# Designing a minibinder against a Pseudomonas DUF4376 protein

The target is a DUF4376 domain-containing protein from Pseudomonas.

Target sequence: MTDKYAVALGSGAVLPERENLILQAWGDVPVSHFQDEDVLNDCSFLDLKINKWEVNKQWSAQQESEPWIRMEILRGQALEDYLQNDGEMLRHATQHEALVVVELDEGGLDIDDFLLMRLISVFSERFKVYRFCDGYQEVHEEALASLPARNAVMERLVGCW

Starting binder: PKIREAVDGGYLYTYAYVPLGDRIDYVVSLDGEIRKREIVRARTKNEARYIILKAIERVYRNL

Computed backbone of the complex, before any changes:
């Protein structure tokens, strides 16, 4: 079971631009992206893939495909539909105008979990973030205190660890 | 149809799709050239998203 995260966007909240998210989470690393609109705040999804094999080809010996981090950006009716079904517990936990639901594709290595948590830490600086694992738990700064900083990303990618 | 962008492997792709009932007619292009076009079953936006993403990945792997 892959962990899910929900990022709550309050009234008037604006998502950072894609390139700012990438830079803040991971630095200057090769990243693929897939989205449905030109401006992130208009998107219904944003999928990101850190192209680890472009940094060090040895990563291809450890996994058959690089996983995507998939984000659904839920507003309006899509948000209401989510809250009536999968997100019911979040309806009353916080006031929100939108939710960003974040998942890592299956087949991820430990490095991919680290890459996901880097992105979650960037979101947590601006928004309330919840983890979906055996119930809902808010992700607090203390839970991320041991997370290595952005500069560790390239070091791990180069070293293939 | 609205033309959208994606980046995979450092390449800039464009794609578009038109819903046709329970199917989509989609196109993926690179460097102004159509690399893939299909009519396939996709009942939801998320299904279309996944199908097109996989098409882009396959185009990249065949470069």
């Amino acid at each position: 079971m892959t962990d899910k995260y929900a990022v709550a966007l309050g009234s008037g909240a604006v998502l950072p631009e894609r390139e700012n998210l990438i830079l803040q989470a991971w630095g200057d690393v090769p990243v693929s992206h897939f989205q449905d609109e030109d401006v992130l705040n208009d998107c219904s999804f944003l999928d990101l893939k850190i192209n680890k094999w472009e940094v060090n080809k040895q990563w291809s010996a450890q996994q058959e495909s690089e996983p995507w981090i998939r984000m659904e950006i839920l507003r309006g009716q899509a948000l209401e539909d989510y809250l009536q079904n999968d997100g019911e517990m979040l309806r009353h936990a916080t006031q929100h105008e939108a939710l960003v639901v974040v998942e890592l594709d299956e087949g991820g290595l430990d490095i991919d979990d680290f890459l996901l948590m880097r992105l979650i830490s960037v979101f947590s600086e601006r928004f309330k973030v919840y983890r979906f694992c055996d119930g809902y738990q808010e992700v607090h700064e203390e839970a991320l205190a041991s997370l290595p900083a952005r500069n560790a990303v390239m070091e791990r990618l180069v070293g293939c660890w | 149809p609205k033309i959208r962008e994606a980046v995979d492997g450092g390449y800039l792709y464009t794609y578009a799709y038109v819903p046709l009932g329970d199917r989509i007619d989609y196109v993926v292009s690179l460097d102004g050239e159509i690399r893939k076009r299909e009519i396939v079953r996709a009942r939801t936006k998320n299904e279309a998203r996944y199908i097109i993403l996989k098409a882009i990945e396959r185009v990249y792997r065949n470069l």

Every structure here is a computed model of binder and target together, and every outcome is predicted from such models rather than measured.

## Step 1: Arg49 to Trp

Arg49, on the binder's helix, becomes Trp. The arginine lies against target Phe34 and Phe45, forms a salt bridge with Asp47 and hydrogen-bonds to the Met71 backbone. Predicted affinity falls sharply, and the variant has no reliable placement on the target. A rigid, uncharged indole probably cannot replace arginine's combination of reach, charge and hydrogen bonding.

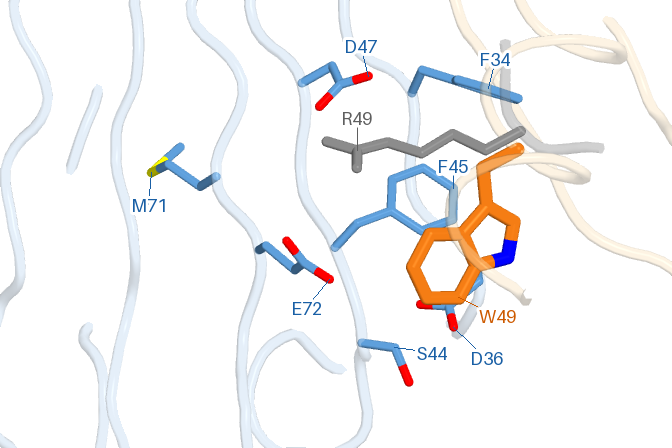
Arg49 to Trp, with the old side chain in gray, the new one in orange, and target residues including Phe34, Phe45 and Asp47 in blue. Here and below, any dashes link polar atoms that lie close in one sampled model; some don't hold up in repeat predictions, and the text doesn't count them.

## Step 2: Ile52 to Glu

Binder Ile52, a helix residue touching target Phe34, changes to Glu. The variant scores far below the starting design, and its binding mode is uncertain. Burying a carboxylate against an aromatic ring is likely to be costly.

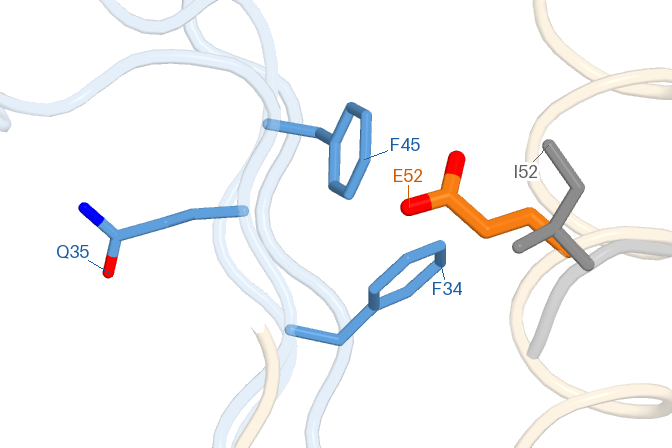
Ile52 to Glu, overlaid on the earlier design's pose, with target Phe34, Gln35 and Phe45.

## Step 3: Tyr15 to Leu

On the binder's second strand, Leu replaces Tyr15, which rests on target Phe34 and hydrogen-bonds to the Gln35 backbone. The change is predicted to weaken binding greatly, and no dependable complex emerges. Leucine lacks both ring and hydroxyl, and may be too short to fill this space.

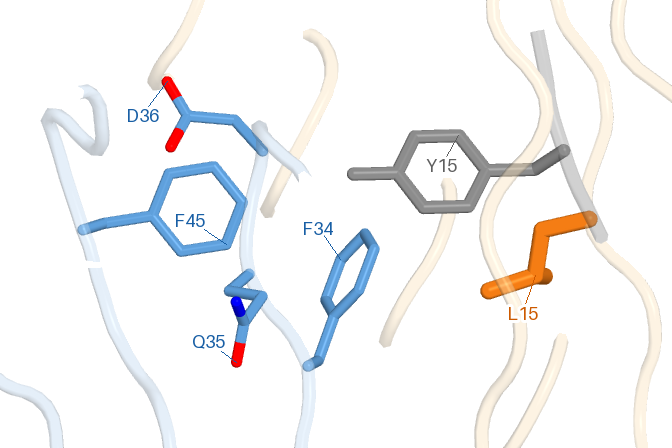
Tyr15 to Leu beside target Phe34, Gln35, Asp36 and Phe45.

## Step 4: Leu53 to Phe

Binder Leu53, which meets target Phe34 and Trp68 from the helix, becomes Phe. Predicted affinity is lower, with no trustworthy view of the new contacts. Both side chains are hydrophobic, so the larger, flatter ring may simply fit less well.

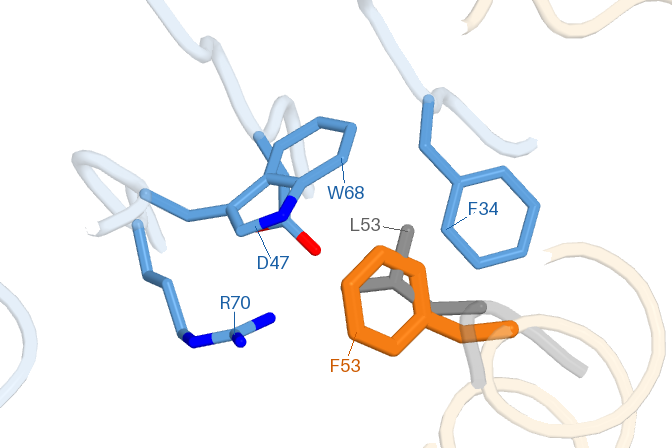
Leu53 to Phe among target Phe34, Asp47, Trp68 and Arg70.

## Step 5: Val7 to Glu

Val7, on the binder's first strand, changes to Glu. The valine leans on target His33, and their backbones hydrogen-bond as paired strands do. Predicted binding is reduced, and the binder's position is poorly defined. Glutamate may support this pairing less well than the strand-favoring valine.

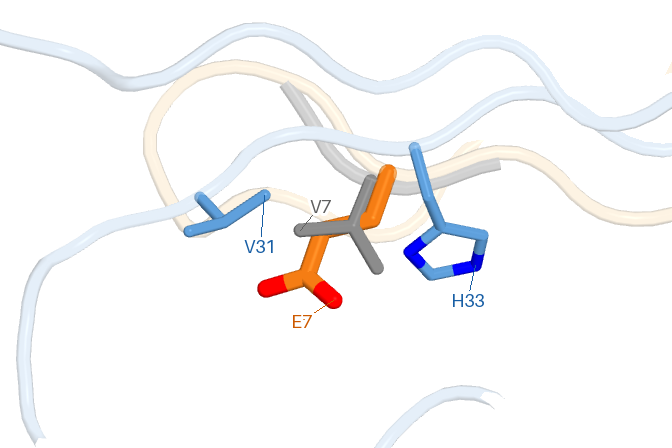
Val7 to Glu near target Val31 and His33.

## Step 6: Asp8 to Gln

Gln replaces binder Asp8, a first-strand residue that touches and hydrogen-bonds to target Ser32 and forms a salt bridge with target Lys49. The variant scores below the starting design and cannot be placed with confidence. A plausible cause is that the neutral amide gives up the charge pair and offers little in return.

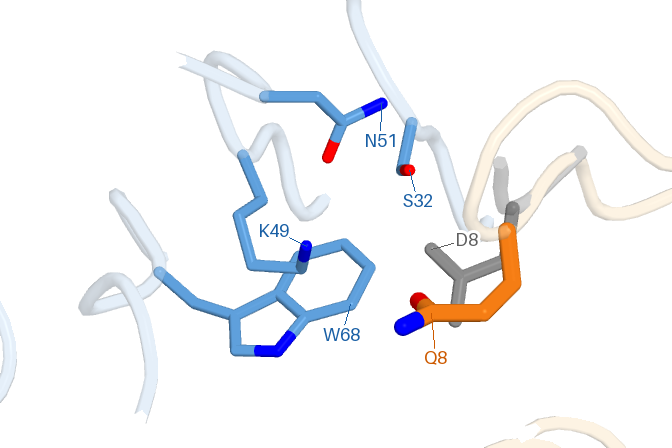
Asp8 to Gln with target Ser32, Lys49, Asn51 and Trp68.

## Step 7: Val7 to His

Binder Val7, the strand partner of target His33, now becomes His. Predicted affinity falls. The modeled complex is too uncertain to show why, although a bulky imidazole could sit awkwardly beside the target's own histidine.

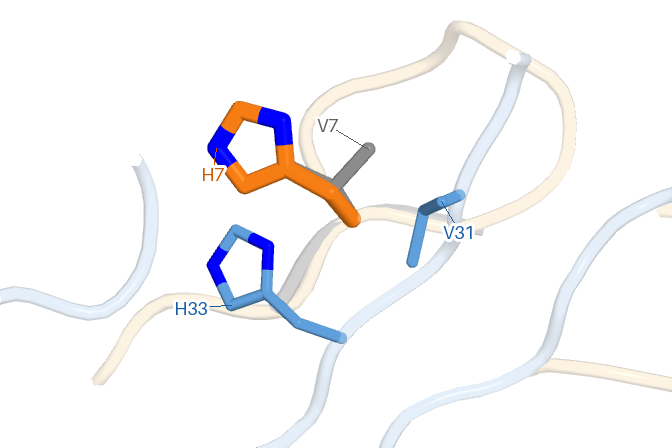
Val7 to His near target Val31 and His33.

## Step 8: Arg49 to Lys and Leu53 to Ile

On the binder's helix, Arg49 becomes Lys and Leu53 becomes Ile. The arginine contacts target Phe34, Phe45, Asp47 and Met71, while the leucine touches Phe34 and Trp68. Predicted binding is greatly reduced, and no convincing arrangement is found. Charge and hydrophobicity are preserved, which suggests that side-chain geometry matters, but neither change can be blamed individually.

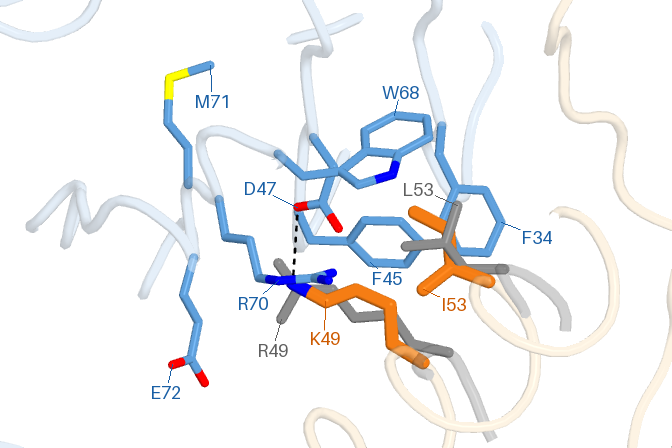
Arg49 to Lys and Leu53 to Ile, with target residues including Phe34, Asp47 and Trp68.

## Step 9: Glu57 to Asp

Binder Glu57, a helix residue that lies against target Trp68 and hydrogen-bonds to it, is shortened to Asp. Predicted affinity rises sharply, and this variant becomes the current lead.

Asp57 forms a salt bridge with target Lys49, and binder Asp8 now touches target Trp68. Meanwhile, binder Lys45 loses its bonds to target Asp36 and Ser44, and binder Arg49 leaves target Phe34. The shorter acid may be better positioned for the lysine, though this mixed exchange of contacts does not fully explain so large a gain.

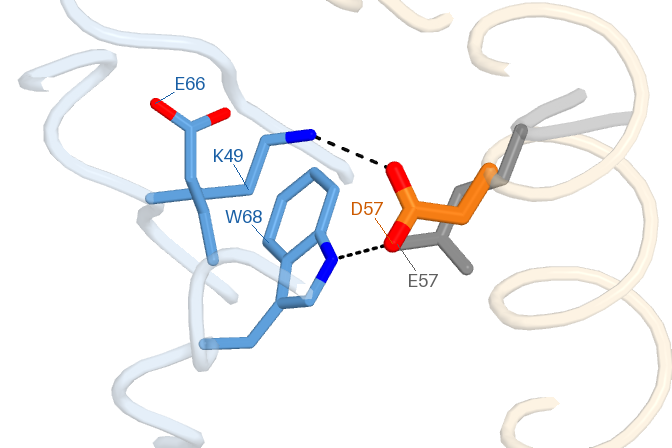
Glu57 to Asp with target Lys49, Glu66 and Trp68.

## Step 10: Ile51 to Thr

Thr replaces binder Ile51, a helix residue with no lasting target contact. The variant scores below the current lead. Thr51 also stays clear of the target, while binder Lys45 regains target Ser44 and binder Arg49 regains target Phe34. These contacts do not explain the loss; threonine may instead destabilize the binder's helix or core.

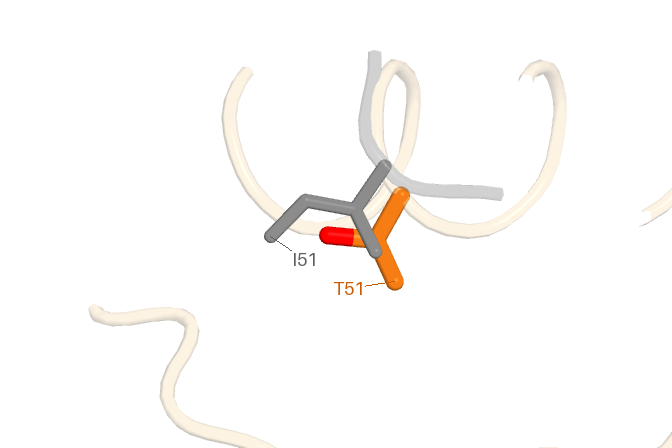
Ile51 to Thr, with no target residue near enough to be drawn.

## Step 11: Ala6 to Leu and Gly10 to Thr

Binder Ala6, which sits against target Phe34 from the first strand, becomes Leu, and Gly10, a loop residue without a stable target contact, becomes Thr. Predicted affinity is far lower, and the binding mode is unresolved. Leucine could crowd Phe34, or threonine could strain a turn that needs glycine; this step cannot separate the two.

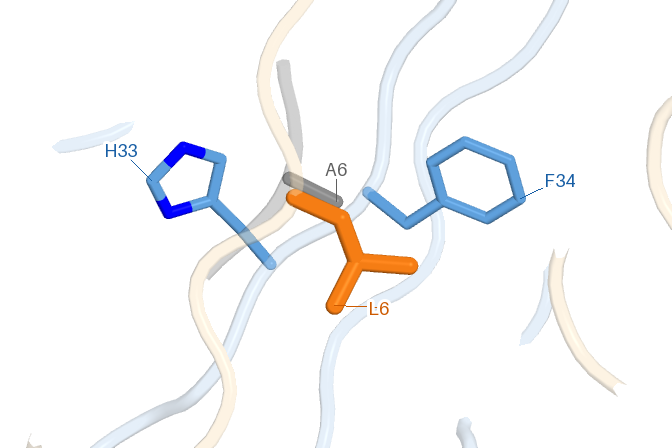
Ala6 to Leu beside target His33 and Phe34.

## Step 12: Tyr15 to Trp

Binder Tyr15, in contact with target Phe34 and the Gln35 backbone, changes to Trp. This is predicted to strengthen binding, and Trp15 joins Asp57 in the current lead. The hydrogen bond to Gln35 disappears, but the indole spreads across target Phe34, Asp36 and Phe45. Together with the leucine result, this suggests that a broad aromatic surface matters more here than the hydroxyl.

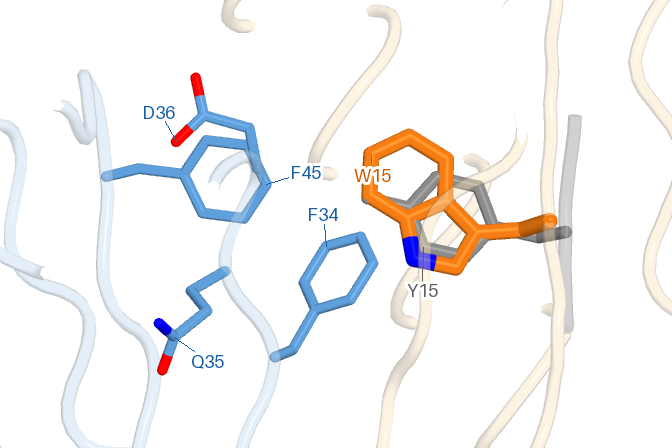
Tyr15 to Trp beside target Phe34, Gln35, Asp36 and Phe45.

## Step 13: Tyr50 to Arg

On the binder's helix, Arg replaces Tyr50, which rests against target Arg70 in the current lead. Predicted affinity falls steeply. Arg50 makes no persistent contact with the target. Aromatic rings pack well against arginine, whereas another positive charge is probably repelled.

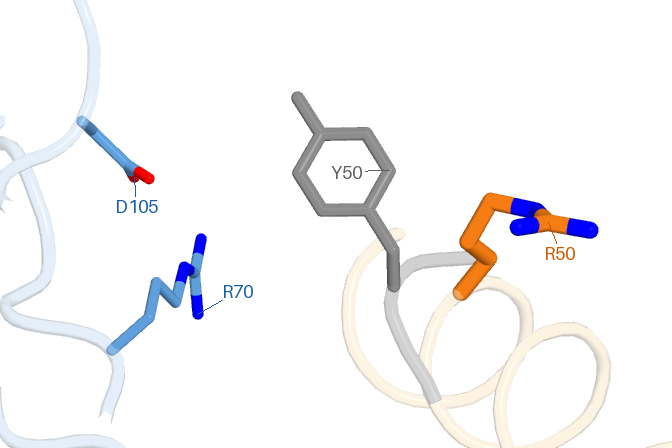
Tyr50 to Arg with target Arg70 and Asp105.

## Step 14: Lys54 to Asp

Binder Lys54, a helix residue that does not consistently touch the target, becomes Asp. Predicted binding is reduced. Asp54 has no steady partner either, so direct contacts offer no explanation. Aspartate's low helix propensity, or repulsion from nearby target Asp105, might contribute.

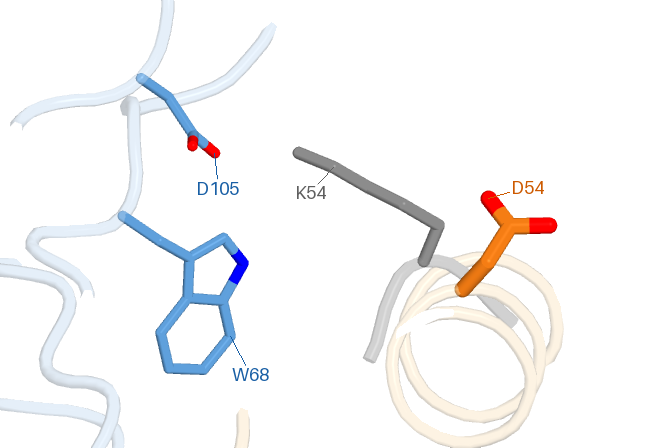
Lys54 to Asp with target Trp68 and Asp105.

## Step 15: Ala6 to Phe

Binder Ala6, whose methyl group meets target Phe34, changes to Phe. The variant scores far below the current lead and lacks a credible docked position. As step 11 also hints, the strand probably lies too close to the target to admit a large side chain here.

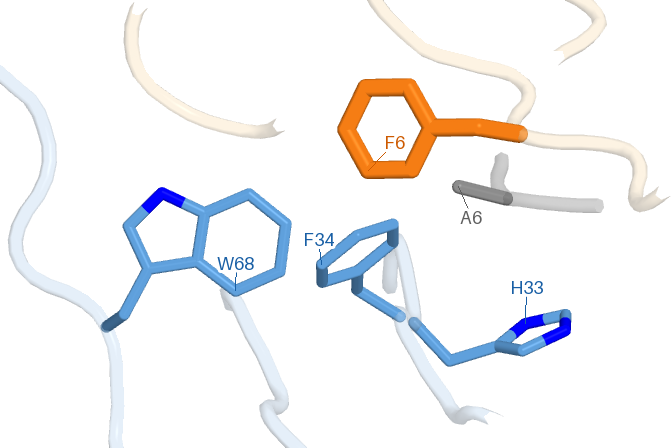
Ala6 to Phe with target His33, Phe34 and Trp68.

## Step 16: Val7 to Asp

Asp replaces binder Val7, still paired with target His33. Predicted binding is essentially unchanged, and the current lead keeps Val. Asp7 preserves the backbone hydrogen bond and the packing with His33, although binder Asp8 no longer lies against target Ser32. Negative charge alone therefore seems unlikely to explain step 5. A compact side chain may be what counts, or the current lead may be more tolerant than the starting design.

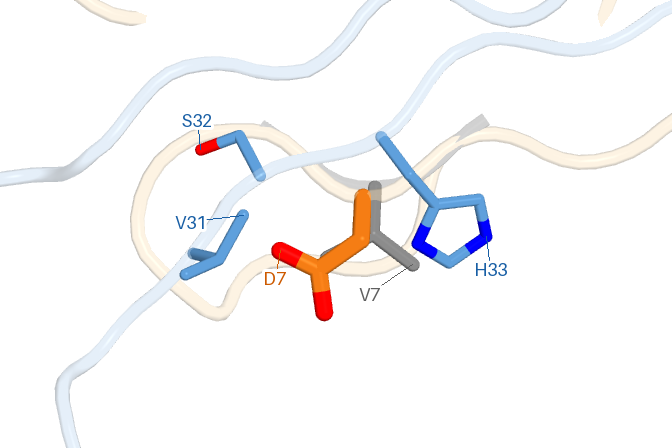
Val7 to Asp along target Val31, Ser32 and His33.

## Step 17: Asp8 to Tyr and Tyr50 to Phe

Binder Asp8 becomes Tyr, and Tyr50 becomes Phe. The aspartate contacts target Ser32, Trp68 and Lys49, while Tyr50 rests on target Arg70. Predicted affinity is higher, and both changes enter the current lead.

Tyr8 lies against target Ser32 and Trp68 and hydrogen-bonds to Lys49, and Phe50 keeps the Arg70 contact. Binder Arg49 gains a salt bridge with target Glu72, binder Tyr60 a hydrogen bond to target Trp53, and binder Lys45 a contact with target Asp36. Binder Asp57 loses its salt bridge, and binder Trp15 and Leu53 part from target Phe45 and Asp47, respectively. Unlike glutamine, tyrosine may repay the lost charge at position 8 with ring packing, but the gain cannot be assigned to either change alone.

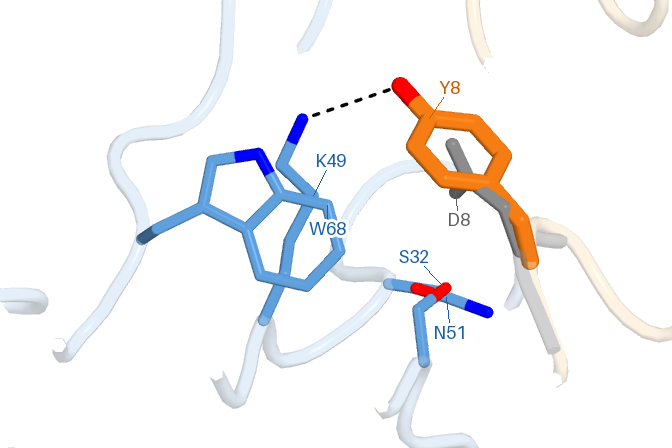
Asp8 to Tyr with target Ser32, Lys49, Asn51 and Trp68.

## Step 18: Arg49 to Leu

Binder Arg49 changes to Leu. The arginine now touches target Phe34 and Phe45 and pairs with Asp47 and Glu72, close to the like charge of target Arg70. The change is predicted to weaken binding severely.

Leu49 retains only the Phe45 contact. Binder Asn46 switches its hydrogen bond from target Glu72 to Arg70, while binder Tyr8 reaches target Trp53 and binder Phe50 reaches target Asp105. The lost salt bridges apparently outweigh both these additions and any relief from repulsion.

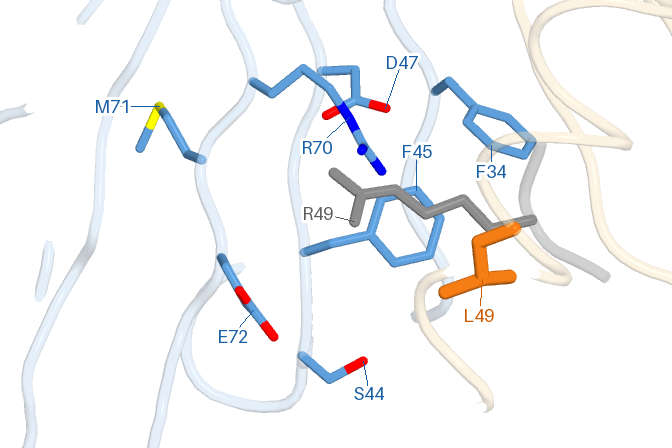
Arg49 to Leu, with target residues including Phe45, Asp47, Arg70 and Glu72.

## Step 19: Tyr11 to Lys

On the binder's second strand, Lys replaces Tyr11, which has no regular contact with the target. Predicted binding is about the same, and the change is not carried forward. Lys11 also stays off the interface, which probably accounts for the tolerance.

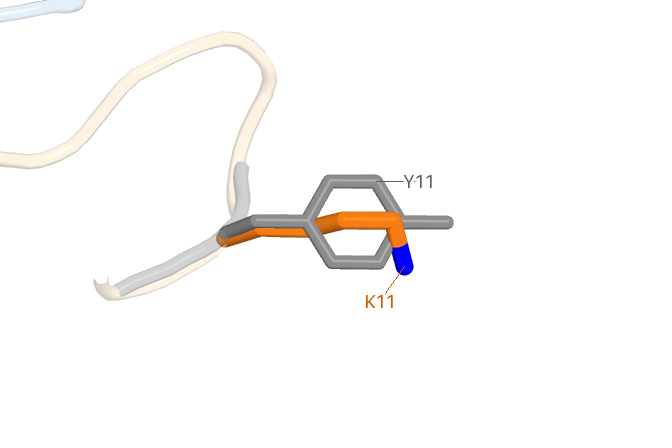
Tyr11 to Lys, with no target residue near enough to be drawn.

## The final design

The best design comes from step 17 and carries Asp8 to Tyr, Tyr15 to Trp, Tyr50 to Phe and Glu57 to Asp. Its predicted affinity is far higher than that of the starting design, and its interface is modeled with confidence.

Final binder: PKIREAVYGGYLYTWAYVPLGDRIDYVVSLDGEIRKREIVRARTKNEARFIILKAIDRVYRNL

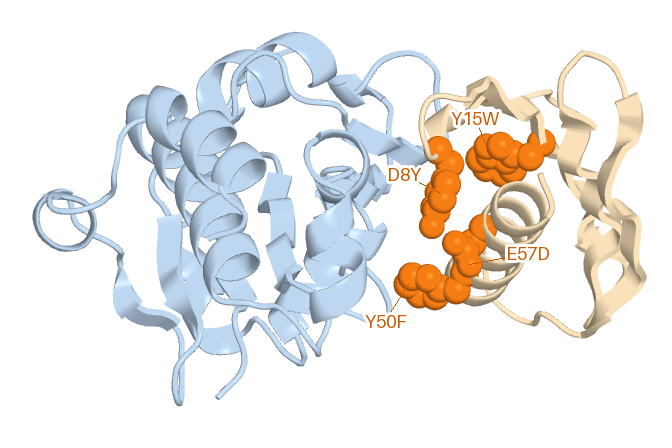
The final complex, with the target in pale blue, the binder in pale orange and the side chains that differ from the start as orange spheres.

## What this target wants from a binder

The predictions favor a close hydrophobic fit around target Phe34, supplied by binder Ala6, Trp15, Ile52, Leu53 and Ile56. Position 6 does best small, position 15 large and aromatic, and positions 52 and 53 aliphatic. Alongside, the backbone of binder position 7 pairs with target His33, and Val or Asp serves about equally in the design where they are compared.

Around this core, the predictions favor Arg at binder position 49, reaching target Asp47 and Glu72, and an aromatic ring at position 50 against target Arg70. Asp is strongly preferred to Glu at position 57, although its salt bridge is absent from the final model. Tyr at position 8, beside target Trp68 and Lys49, is favored in combination with Phe50.

The predictions argue most strongly against replacing binder Arg49, enlarging Ala6, shrinking position 15 to Leu, or placing Arg at 50 or Glu at 52. Smaller penalties follow Glu or His at 7, Gln at 8 and Phe at 53. Thr at 51 and Asp at 54 also lower predicted affinity, so helix positions without direct target contacts still need care.